# Designing a minibinder for an ABM domain-containing protein

The target is an ABM domain-containing protein from Bacillales.

Target sequence: MSETNFAIALYRPNPGKENELRAIVKEHEPALRQEGLITEHPLTRLEGADGTIIEMFEWKSAEAMHQAHKSPVIWPIWERMMAVAEMANLASLQEANQPFPNFKRLEL

Starting binder: MSEELRRKVEELKKEILETIKESGVFSEEQVEEVEKLIDEVVEKFVKQGKSRSFILMFLYFALSDAKNFVKAENPEAFIELLRDFRERQ

The two are predicted to dock like this:
Amino acid sequence: MSETNFAIALYRPNPGKENELRAIVKEHEPALRQEGLITEHPLTRLEGADGTIIEMFEWKSAEAMHQAHKSPVIWPIWERMMAVAEMANLASLQEANQPFPNFKRLEL
Amino acid sequence: MSEELRRKVEELKKEILETIKESGVFSEEQVEEVEKLIDEVVEKFVKQGKSRSFILMFLYFALSDAKNFVKAENPEAFIELLRDFRERQ
């Protein structure tokens, strides 16, 4: 039986590309829902102190996540993100050394 | 390709190969095919001028996919995913 997967994705903008990254990330949730890849669970966006965007969302299944990797809709969005940002590890956040970190919610 | 990027690529590739090999789900021939495919895809992305971040993103997602296809006991689906990346324009 397939289980849902809850994703936490971190995008650290390249210097001076913060607004470009935000514009691309704004396209991400509608595209994921258009492709039927994520559950009804609300997608949450947070911002780290260094400007890293944190997206938290739930794939419908492992298969849905794999479909995103093949999607002619989703994959180009991720490629555009990687032109202006890098993926970051959770441990790279300034907040990673705190047991109860707080984040600003990012509305896009 | 920079030396730092080459090192990170090899590290992630090794982790993918260890994941599938140690699982017992992939045959030796399938592990060899995965290694070949990863090399070909990375080489293609380098020739296409893809960013460092993009190449690493591919490998991060491939590692995640490898773990999921091991759990699903479906090595052929992982191999087909890599073939799709190789063939993608």
């Amino acid at each position: 039986m397939s289980e849902t997967n809850f994703a936490i994705a971190l995008y650290r903008p390249n210097p001076g590309k913060e607004n470009e990254l935000r514009a691309i990330v704004k396209e991400h949730e509608p595209a994921l829902r258009q492709e039927g890849l994520i559950t009804e669970h609300p997608l949450t966006r947070l911002e780290g102190a260094d400007g890293t965007i944190i997206e938290m969302f739930e794939w419908k299944s492992a298969e849905a996540m794999h479909q995103a990797h093949k999607s002619p809709v989703i994959w180009p969005i991720w490629e555009r993100m990687m032109a202006v940002a890098e993926m970051a590890n959770l441990a790279s956040l300034q907040e990673a050394n705190q047991p109860f970190p707080n984040f600003k919610r990012l509305e896009l | 390709m920079s030396e730092e990027l080459r090192r990170k690529v090899e590290e992630l590739k090794k982790e993918i190969l260890e994941t599938i090999k140690e699982s017992g789900v992939f045959s030796e021939e399938q592990v060899e095919e995965v290694e070949k495919l990863i090399d070909e895809v990375v080489e293609k992305f380098v020739k296409q001028g893809k960013s460092r971040s993009f190449i690493l993103m591919f490998l991060y997602f491939a590692l995640s996919d490898a773990k999921n296809f091991v759990k699903a006991e479906n090595p052929e689906a992982f191999i087909e995913l890599l073939r799709d990346f190789r063939e993608r324009q």

Every structure and every shift in binding described here comes from computation, not from experiment.

## Helix 3 and its flanks

Problem: On the binder's helix 3, F54 rests against target W75 and E79, and F61 against H69, W75, W78 and M87. What do F54M and F61W do together?

Solution: By the model, this mutant is less likely to bind, so the starting design stays. M54 adds target M82, while W61 trades W75 and M87 for W59 and M65. The larger ring may fit awkwardly, though either mutation could be responsible.

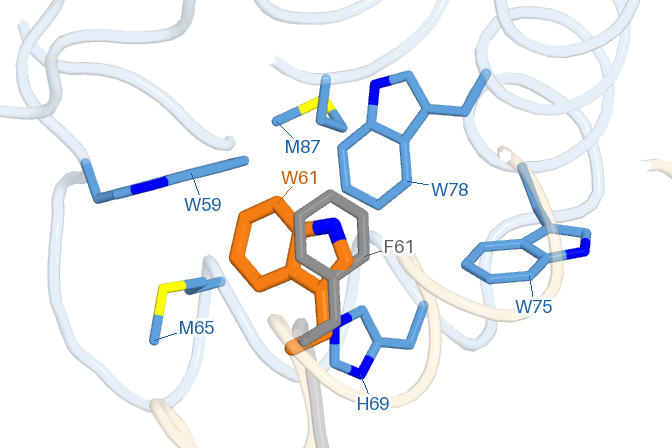
Binder F61W, with the old side chain gray, the new one orange, and target residues including M65, H69, W75 and W78 blue. The close-ups each come from a single predicted structure, whose polar contacts are dashed; a bond that most other predictions lack is treated as absent in the text.

Problem: Binder S53 touches target M82 and E86 and hydrogen-bonds to the backbone of A85, while binder F85, on helix 4, meets target W75. How do S53V and F85V fare?

Solution: Predicted binding becomes far less likely, and the pair is dropped. The model cannot place the mutant reliably. Valine has neither serine's hydroxyl nor phenylalanine's reach, and either loss could matter.

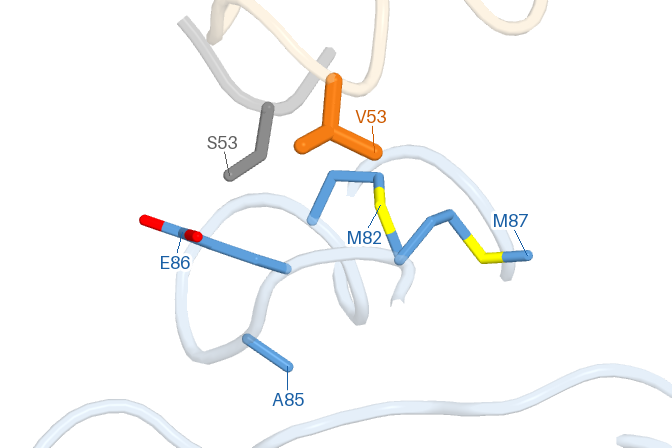
Binder S53V beside target M82, A85, E86 and M87.

Problem: Binder F45, on helix 2, has no consistent contact with the target. What comes of adding a hydroxyl with F45Y?

Solution: The model finds binding about as likely as before, and F45 stays. Y45 grazes target W75, while binder R52 loses its salt bridge to target E86. These changes may be minor, or may cancel.

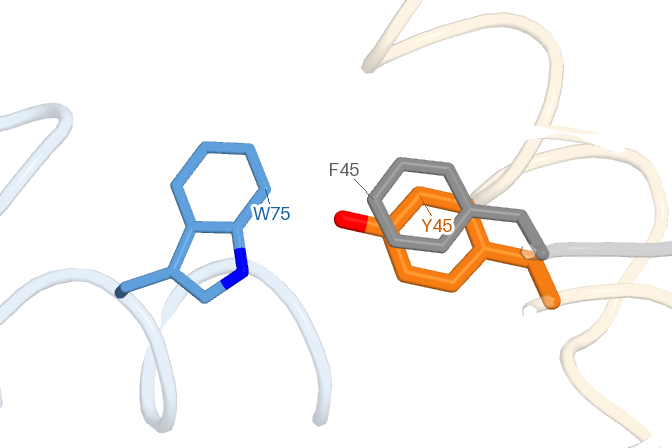
Binder F45Y near target W75.

Problem: Binder F54 lies against target W75 and E79, and farther along helix 3, D65 hydrogen-bonds to target H66 and H69. What follows from F54H with D65Q?

Solution: The mutant is far less likely to bind, by the model, and is set aside. No dependable bound arrangement emerges. A polar histidine may suit the surface around target W75 poorly, but its effect cannot be separated from the glutamine's.

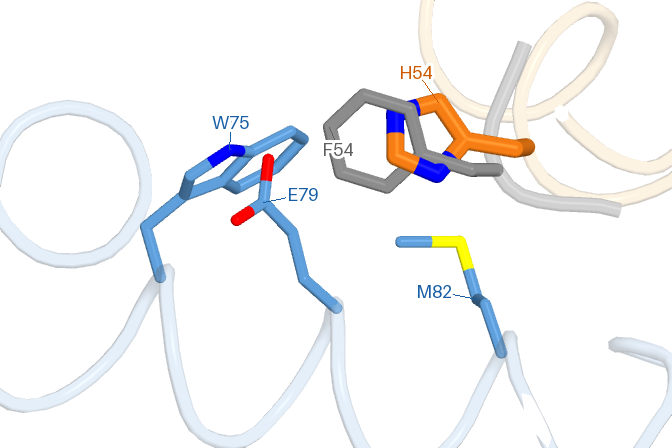
Binder F54H with target W75, E79 and M82.

Problem: Binder D84, on helix 4, only brushes target K70. In the binder's tail, R88 touches target W75 and hydrogen-bonds to the backbone of H69. What about D84K with R88L?

Solution: The computed chance of binding falls, and the starting design remains the best design so far. The mutant's placement is too uncertain to read contacts from. K84 might repel target K70, and leucine's side chain cannot donate a hydrogen bond.

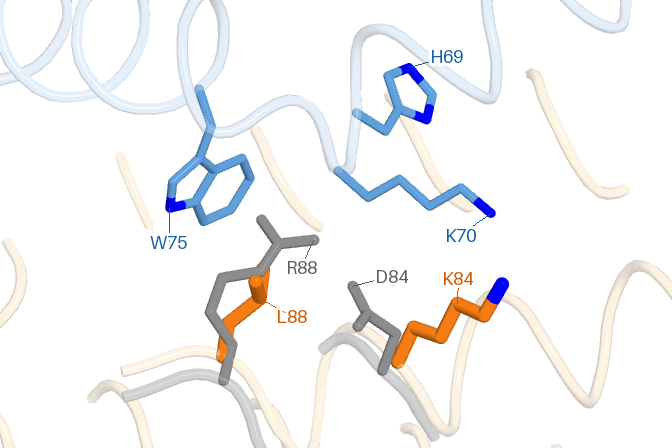
Binder R88L and D84K with target H69, K70 and W75.

## Around target W75, E79 and M82

Problem: Binder F54 meets target W75 and E79, whereas F78, on the binder's helix 4, makes no lasting contact. What happens with F54L and F78L?

Solution: This mutant is more likely to bind, by the model, and becomes the best design so far. L54 keeps the old partners and adds target M82, while L78 stays out of contact. Binder F45 now reaches target W75, binder D84 forms a salt bridge with K70, and binder L81 shifts from K70 to H66. Binder R88 loses its bond to H69. Leucine may fit this patch more snugly while staying hydrophobic, but the credit belongs to the pair.

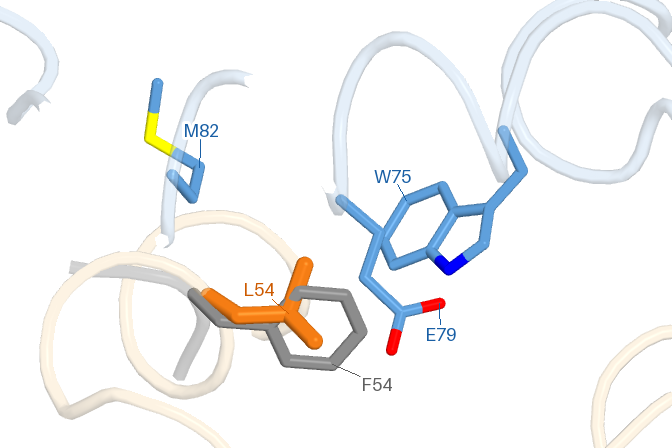
Binder F54L among target W75, E79 and M82.

Problem: Binder L54 now sits against target W75, E79 and M82, and binder D65 bonds to H66 and H69. Where do L54H and D65S lead?

Solution: The model makes binding far less likely, so neither is kept. H54 loses target W75, S65 scarcely reaches H66, and binder S53 loses its bond to the A85 backbone. Helix 3 seems to loosen at two separate points.

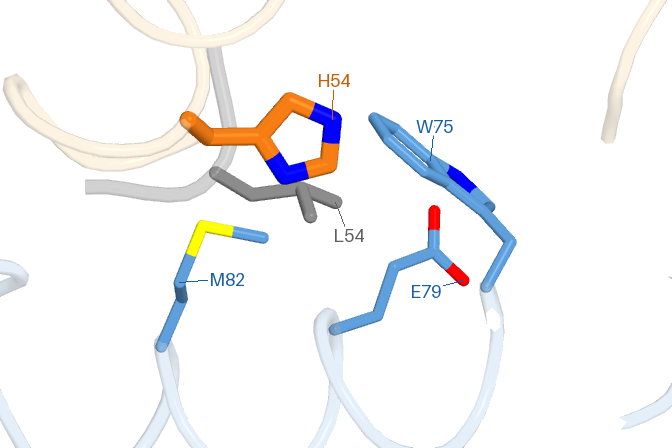
Binder L54H facing target W75, E79 and M82.

Problem: K50, in the binder loop before helix 3, lies along target E79 and forms a salt bridge with it. What if K50R accompanies D65S, which again replaces the partner of target H66 and H69?

Solution: This pair is also far less likely to bind in the prediction, and is discarded. R50 preserves the salt bridge, but S65 only skims H66, and binder D84 loses its bridge to K70. Suspicion falls on serine, perhaps too short to engage the histidines, although it is never tested alone.

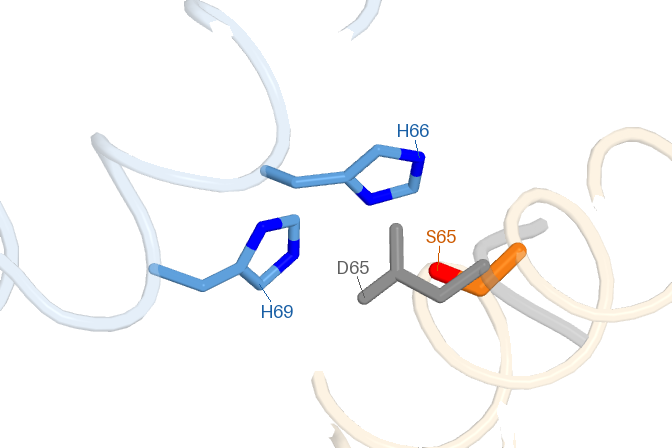
Binder D65S beside target H66 and H69.

Problem: Binder M57, on helix 3, nestles among target W75, W78, M82 and M87. Binder R88 now touches target P72 and bonds to the backbone of K70. How does M57A with R88Y compare?

Solution: Binding is less likely, by the model, and both are dropped. A57 reaches the target methionines but neither tryptophan, and Y88 finds no stable partner. Binder Q89 gains a hydrogen bond to W75, apparently too little to offset the lost contacts.

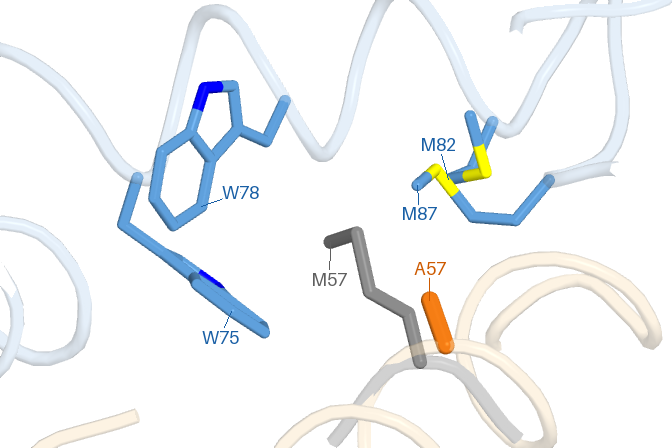
Binder M57A amid target W75, W78, M82 and M87.

Problem: Binder M57 fills that hydrophobic patch, and one turn along, F61 touches target H69, W75 and W78. What is the effect of M57N with F61N?

Solution: The model rates the mutant less likely to bind, leaving the best design so far unchanged. N57 makes only glancing contact with target W75, W78 and M87, while N61 retains just H69. Shortening both side chains probably leaves the tryptophans poorly covered.

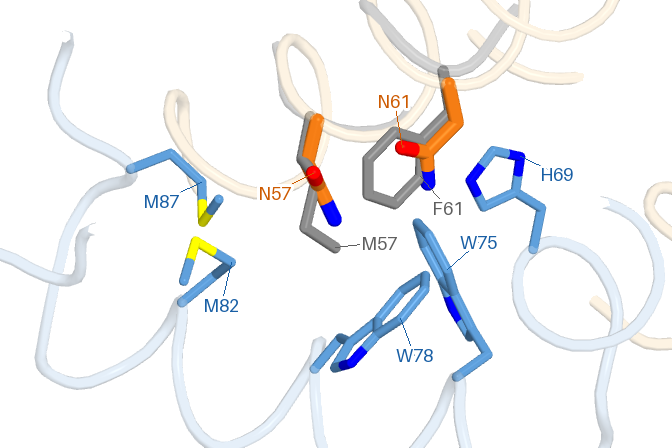
Binder M57N and F61N with target H69, W75, W78, M82 and M87.

## The rim and the aromatic contacts

Problem: Binder S51, in the loop before helix 3, hydrogen-bonds to the backbone of target M82. What does S51D change?

Solution: The predicted likelihood of binding hardly moves, and S51 is retained. D51 gives up the bond and leans on target A83 instead, suggesting that this particular hydrogen bond is replaceable.

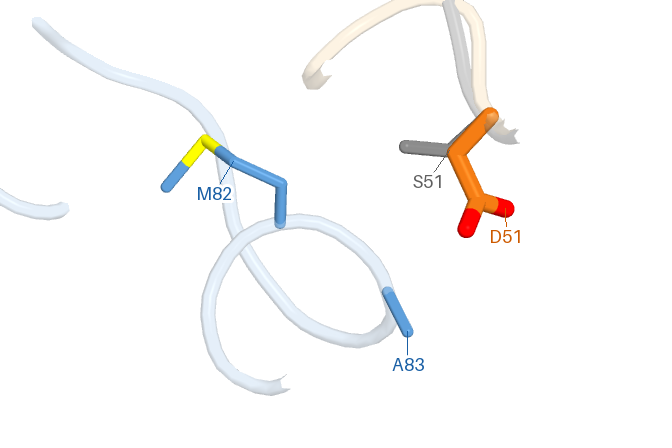
Binder S51D next to target M82 and A83.

Problem: With L54 and L78 in place, binder F45 touches target W75. How does F45Y fare in this setting?

Solution: It is about equally likely to bind, by the model, and is not adopted. Y45 only brushes W75. Binder D84 loses its salt bridge to target K70 while binder R88 regains its bond to the H69 backbone, possibly an even trade.

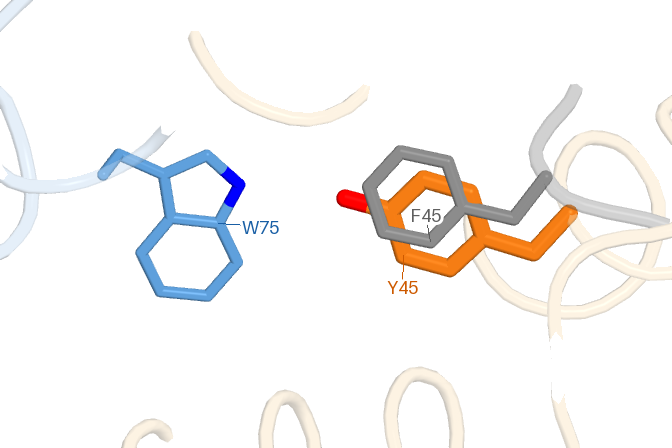
Binder F45Y alongside target W75.

Problem: Binder F61 contacts target H69, W75 and W78, and binder F85 contacts K70 and W75. What results from enlarging one and shrinking the other, with F61W and F85L?

Solution: The modelled chance of binding drops, so both phenylalanines stay. W61 exchanges target W75 for M65, and L85 exchanges K70 for H69. Tryptophan at position 61 leaves W75 in both mutants that carry it, hinting at a poor fit, though each has a second mutation.

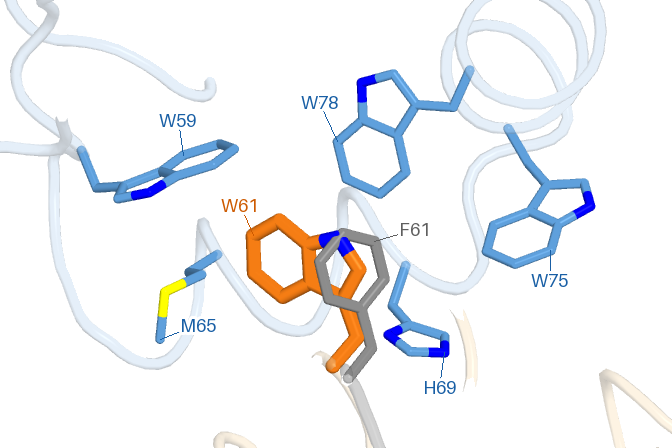
Binder F61W among target W59, M65, H69, W75 and W78.

Problem: Binder F61 faces those same target rings, and binder R88 meets P72 and the backbone of K70. What do F61G and R88E bring?

Solution: By the model, the mutant is far less likely to bind, and it goes no further. G61 hardly touches target H69, and E88 has no settled contact. Glycine may both leave a gap and destabilize helix 3, with the lost arginine contacts perhaps adding to the cost.

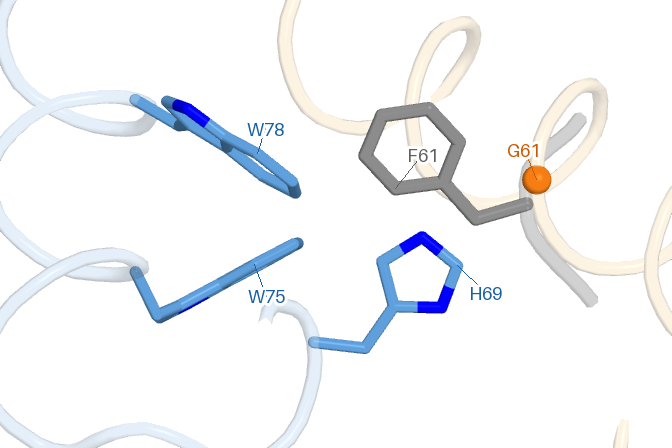
Binder F61G opposite target H69, W75 and W78.

Problem: From the binder's helices 2 and 4, F45 touches target W75 and L81 touches target H66. How does the design respond to F45V with L81V?

Solution: Binding becomes far less likely in the model, and the pair is rejected. Neither valine holds contact with the target, and binder F85 slips off K70. The larger side chains may also brace the binder's own helices, which the interface contacts cannot show.

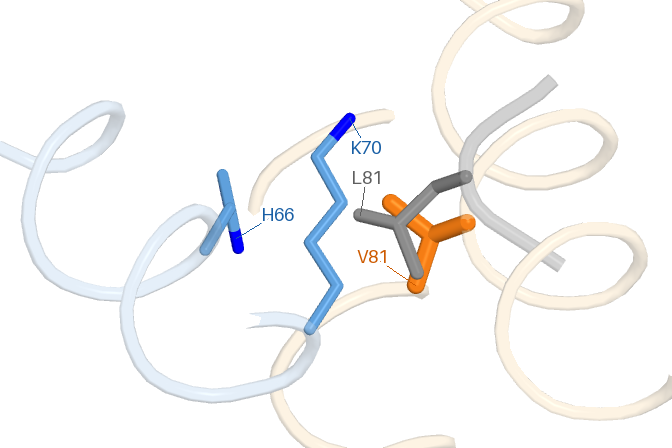
Binder L81V near target H66 and K70.

## Along helix 3, from target H66 to M87

Problem: Binder D65 hydrogen-bonds to target H66 and H69, and binder F69 rests on H66. What happens under D65N and F69S?

Solution: This mutant is computed to be less likely to bind and is not carried forward. N65 merely grazes H66, S69 falls out of contact, and binder L81 also leaves H66. Uncovering that histidine is a plausible cause.

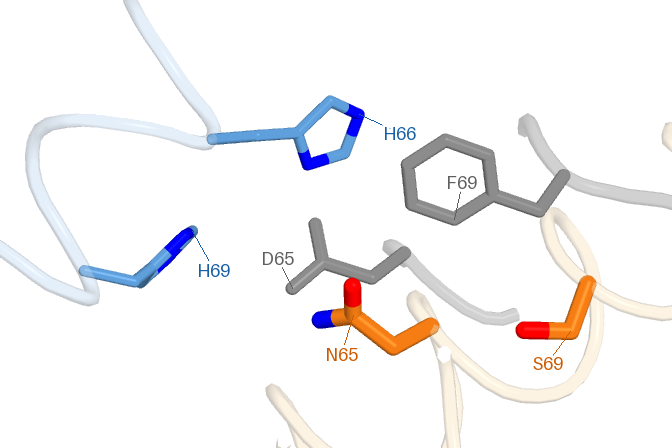
Binder D65N and F69S with target H66 and H69.

Problem: Binder N68 lies against target H66. What does N68D, which adds a negative charge with little change in shape, do on its own?

Solution: The model finds it more likely to bind, so D68 joins L54 and L78 in the best design so far. D68 keeps the contact and adds a hydrogen bond to H66, while binder D65 gives up its own bond to that residue. A carboxylate is a good partner for histidine, and position 68 may offer the better geometry.

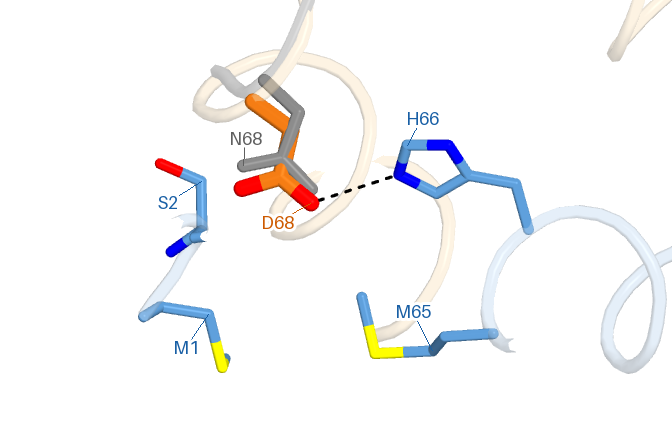
Binder N68D with target residues including M65 and H66.

Problem: In this design, binder F61 touches target H69, W75, W78 and M87, while binder D65 touches H66 and bonds to H69. What comes of F61N with D65L?

Solution: Predicted binding grows more likely, and both mutations enter the best design so far. N61 loses the old ring's hydrophobic partners but hydrogen-bonds to target H69, and binder L65 lies across target M65, H66 and H69. Binder R88 regains the H69 backbone, while binder D84 loses its salt bridge. With N61 and D68 bonding to the histidines, position 65 is probably free to be hydrophobic. Unlike the earlier F61N mutant, this one also keeps binder M57 over the tryptophans. Neither mutation can be credited alone.

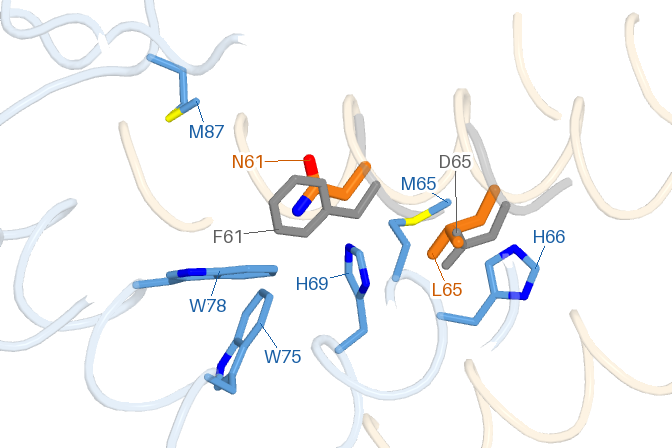
Binder F61N and D65L with target M65, H66, H69, W75, W78 and M87.

Problem: Binder M57 still contacts target W75, W78, M82 and M87. What does M57T do by itself?

Solution: The mutant is far less likely to bind, by the model, so M57 stays. T57 loses both tryptophans and only skims M82 and M87, and binder N61 loses its bond to H69. Short, branched threonine apparently cannot fill the space that flexible methionine does, and it is also less comfortable in a helix.

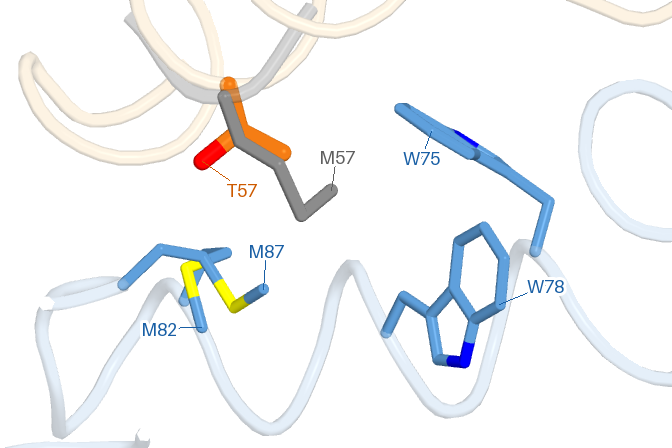
Binder M57T amid target W75, W78, M82 and M87.

## The whole interface

The best design overall carries F54L, F61N, D65L, N68D and F78L. By the model, it is far more likely to bind than the starting design, and its interface is predicted with confidence.

Final binder: MSEELRRKVEELKKEILETIKESGVFSEEQVEEVEKLIDEVVEKFVKQGKSRSLILMFLYNALSLAKDFVKAENPEALIELLRDFRERQ

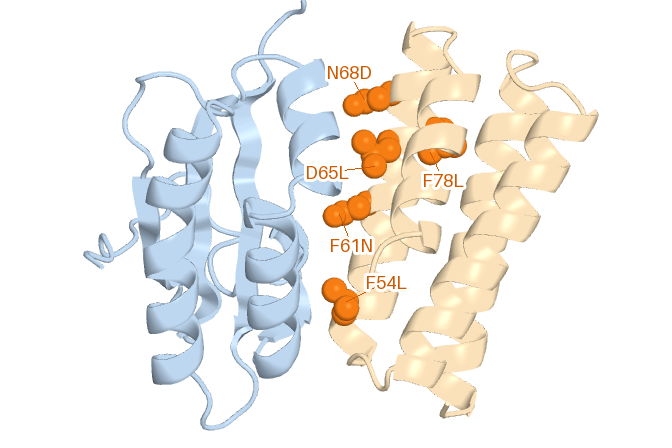
The final complex, with the target pale blue, the binder pale orange, and side chains that differ from the start as orange spheres.

The predictions favor a binder whose helix 3 covers the target's hydrophobic patch. Binder position 57 wants a long nonpolar side chain such as methionine, reaching target W75, W78, M82 and M87, and leucine suits position 54 beside it. At the target's histidines, the favored arrangement is a leucine between hydrogen-bonding partners: binder N61 bonds to H69, binder D68 bonds to H66, and binder L65 lies over both.

Around this core, the favored design keeps a positive charge at binder position 50 for target E79, and a small polar S53 for the A85 backbone. Binder F69, L81 and F85 supply hydrophobic bulk against target H66, K70 and W75, and binder R88 reaches the H69 backbone. The binder tolerates aspartate at 51 and tyrosine at 45 without predicted gain.

The clearest thing to avoid is a short side chain at binder position 57. On the weaker evidence of paired mutations, the predictions also disfavor histidine at 54, glycine or tryptophan at 61, neutral polar residues at 65, valine at 53, replacing R88, and trimming the hydrophobic side chains at 45, 69, 81 and 85.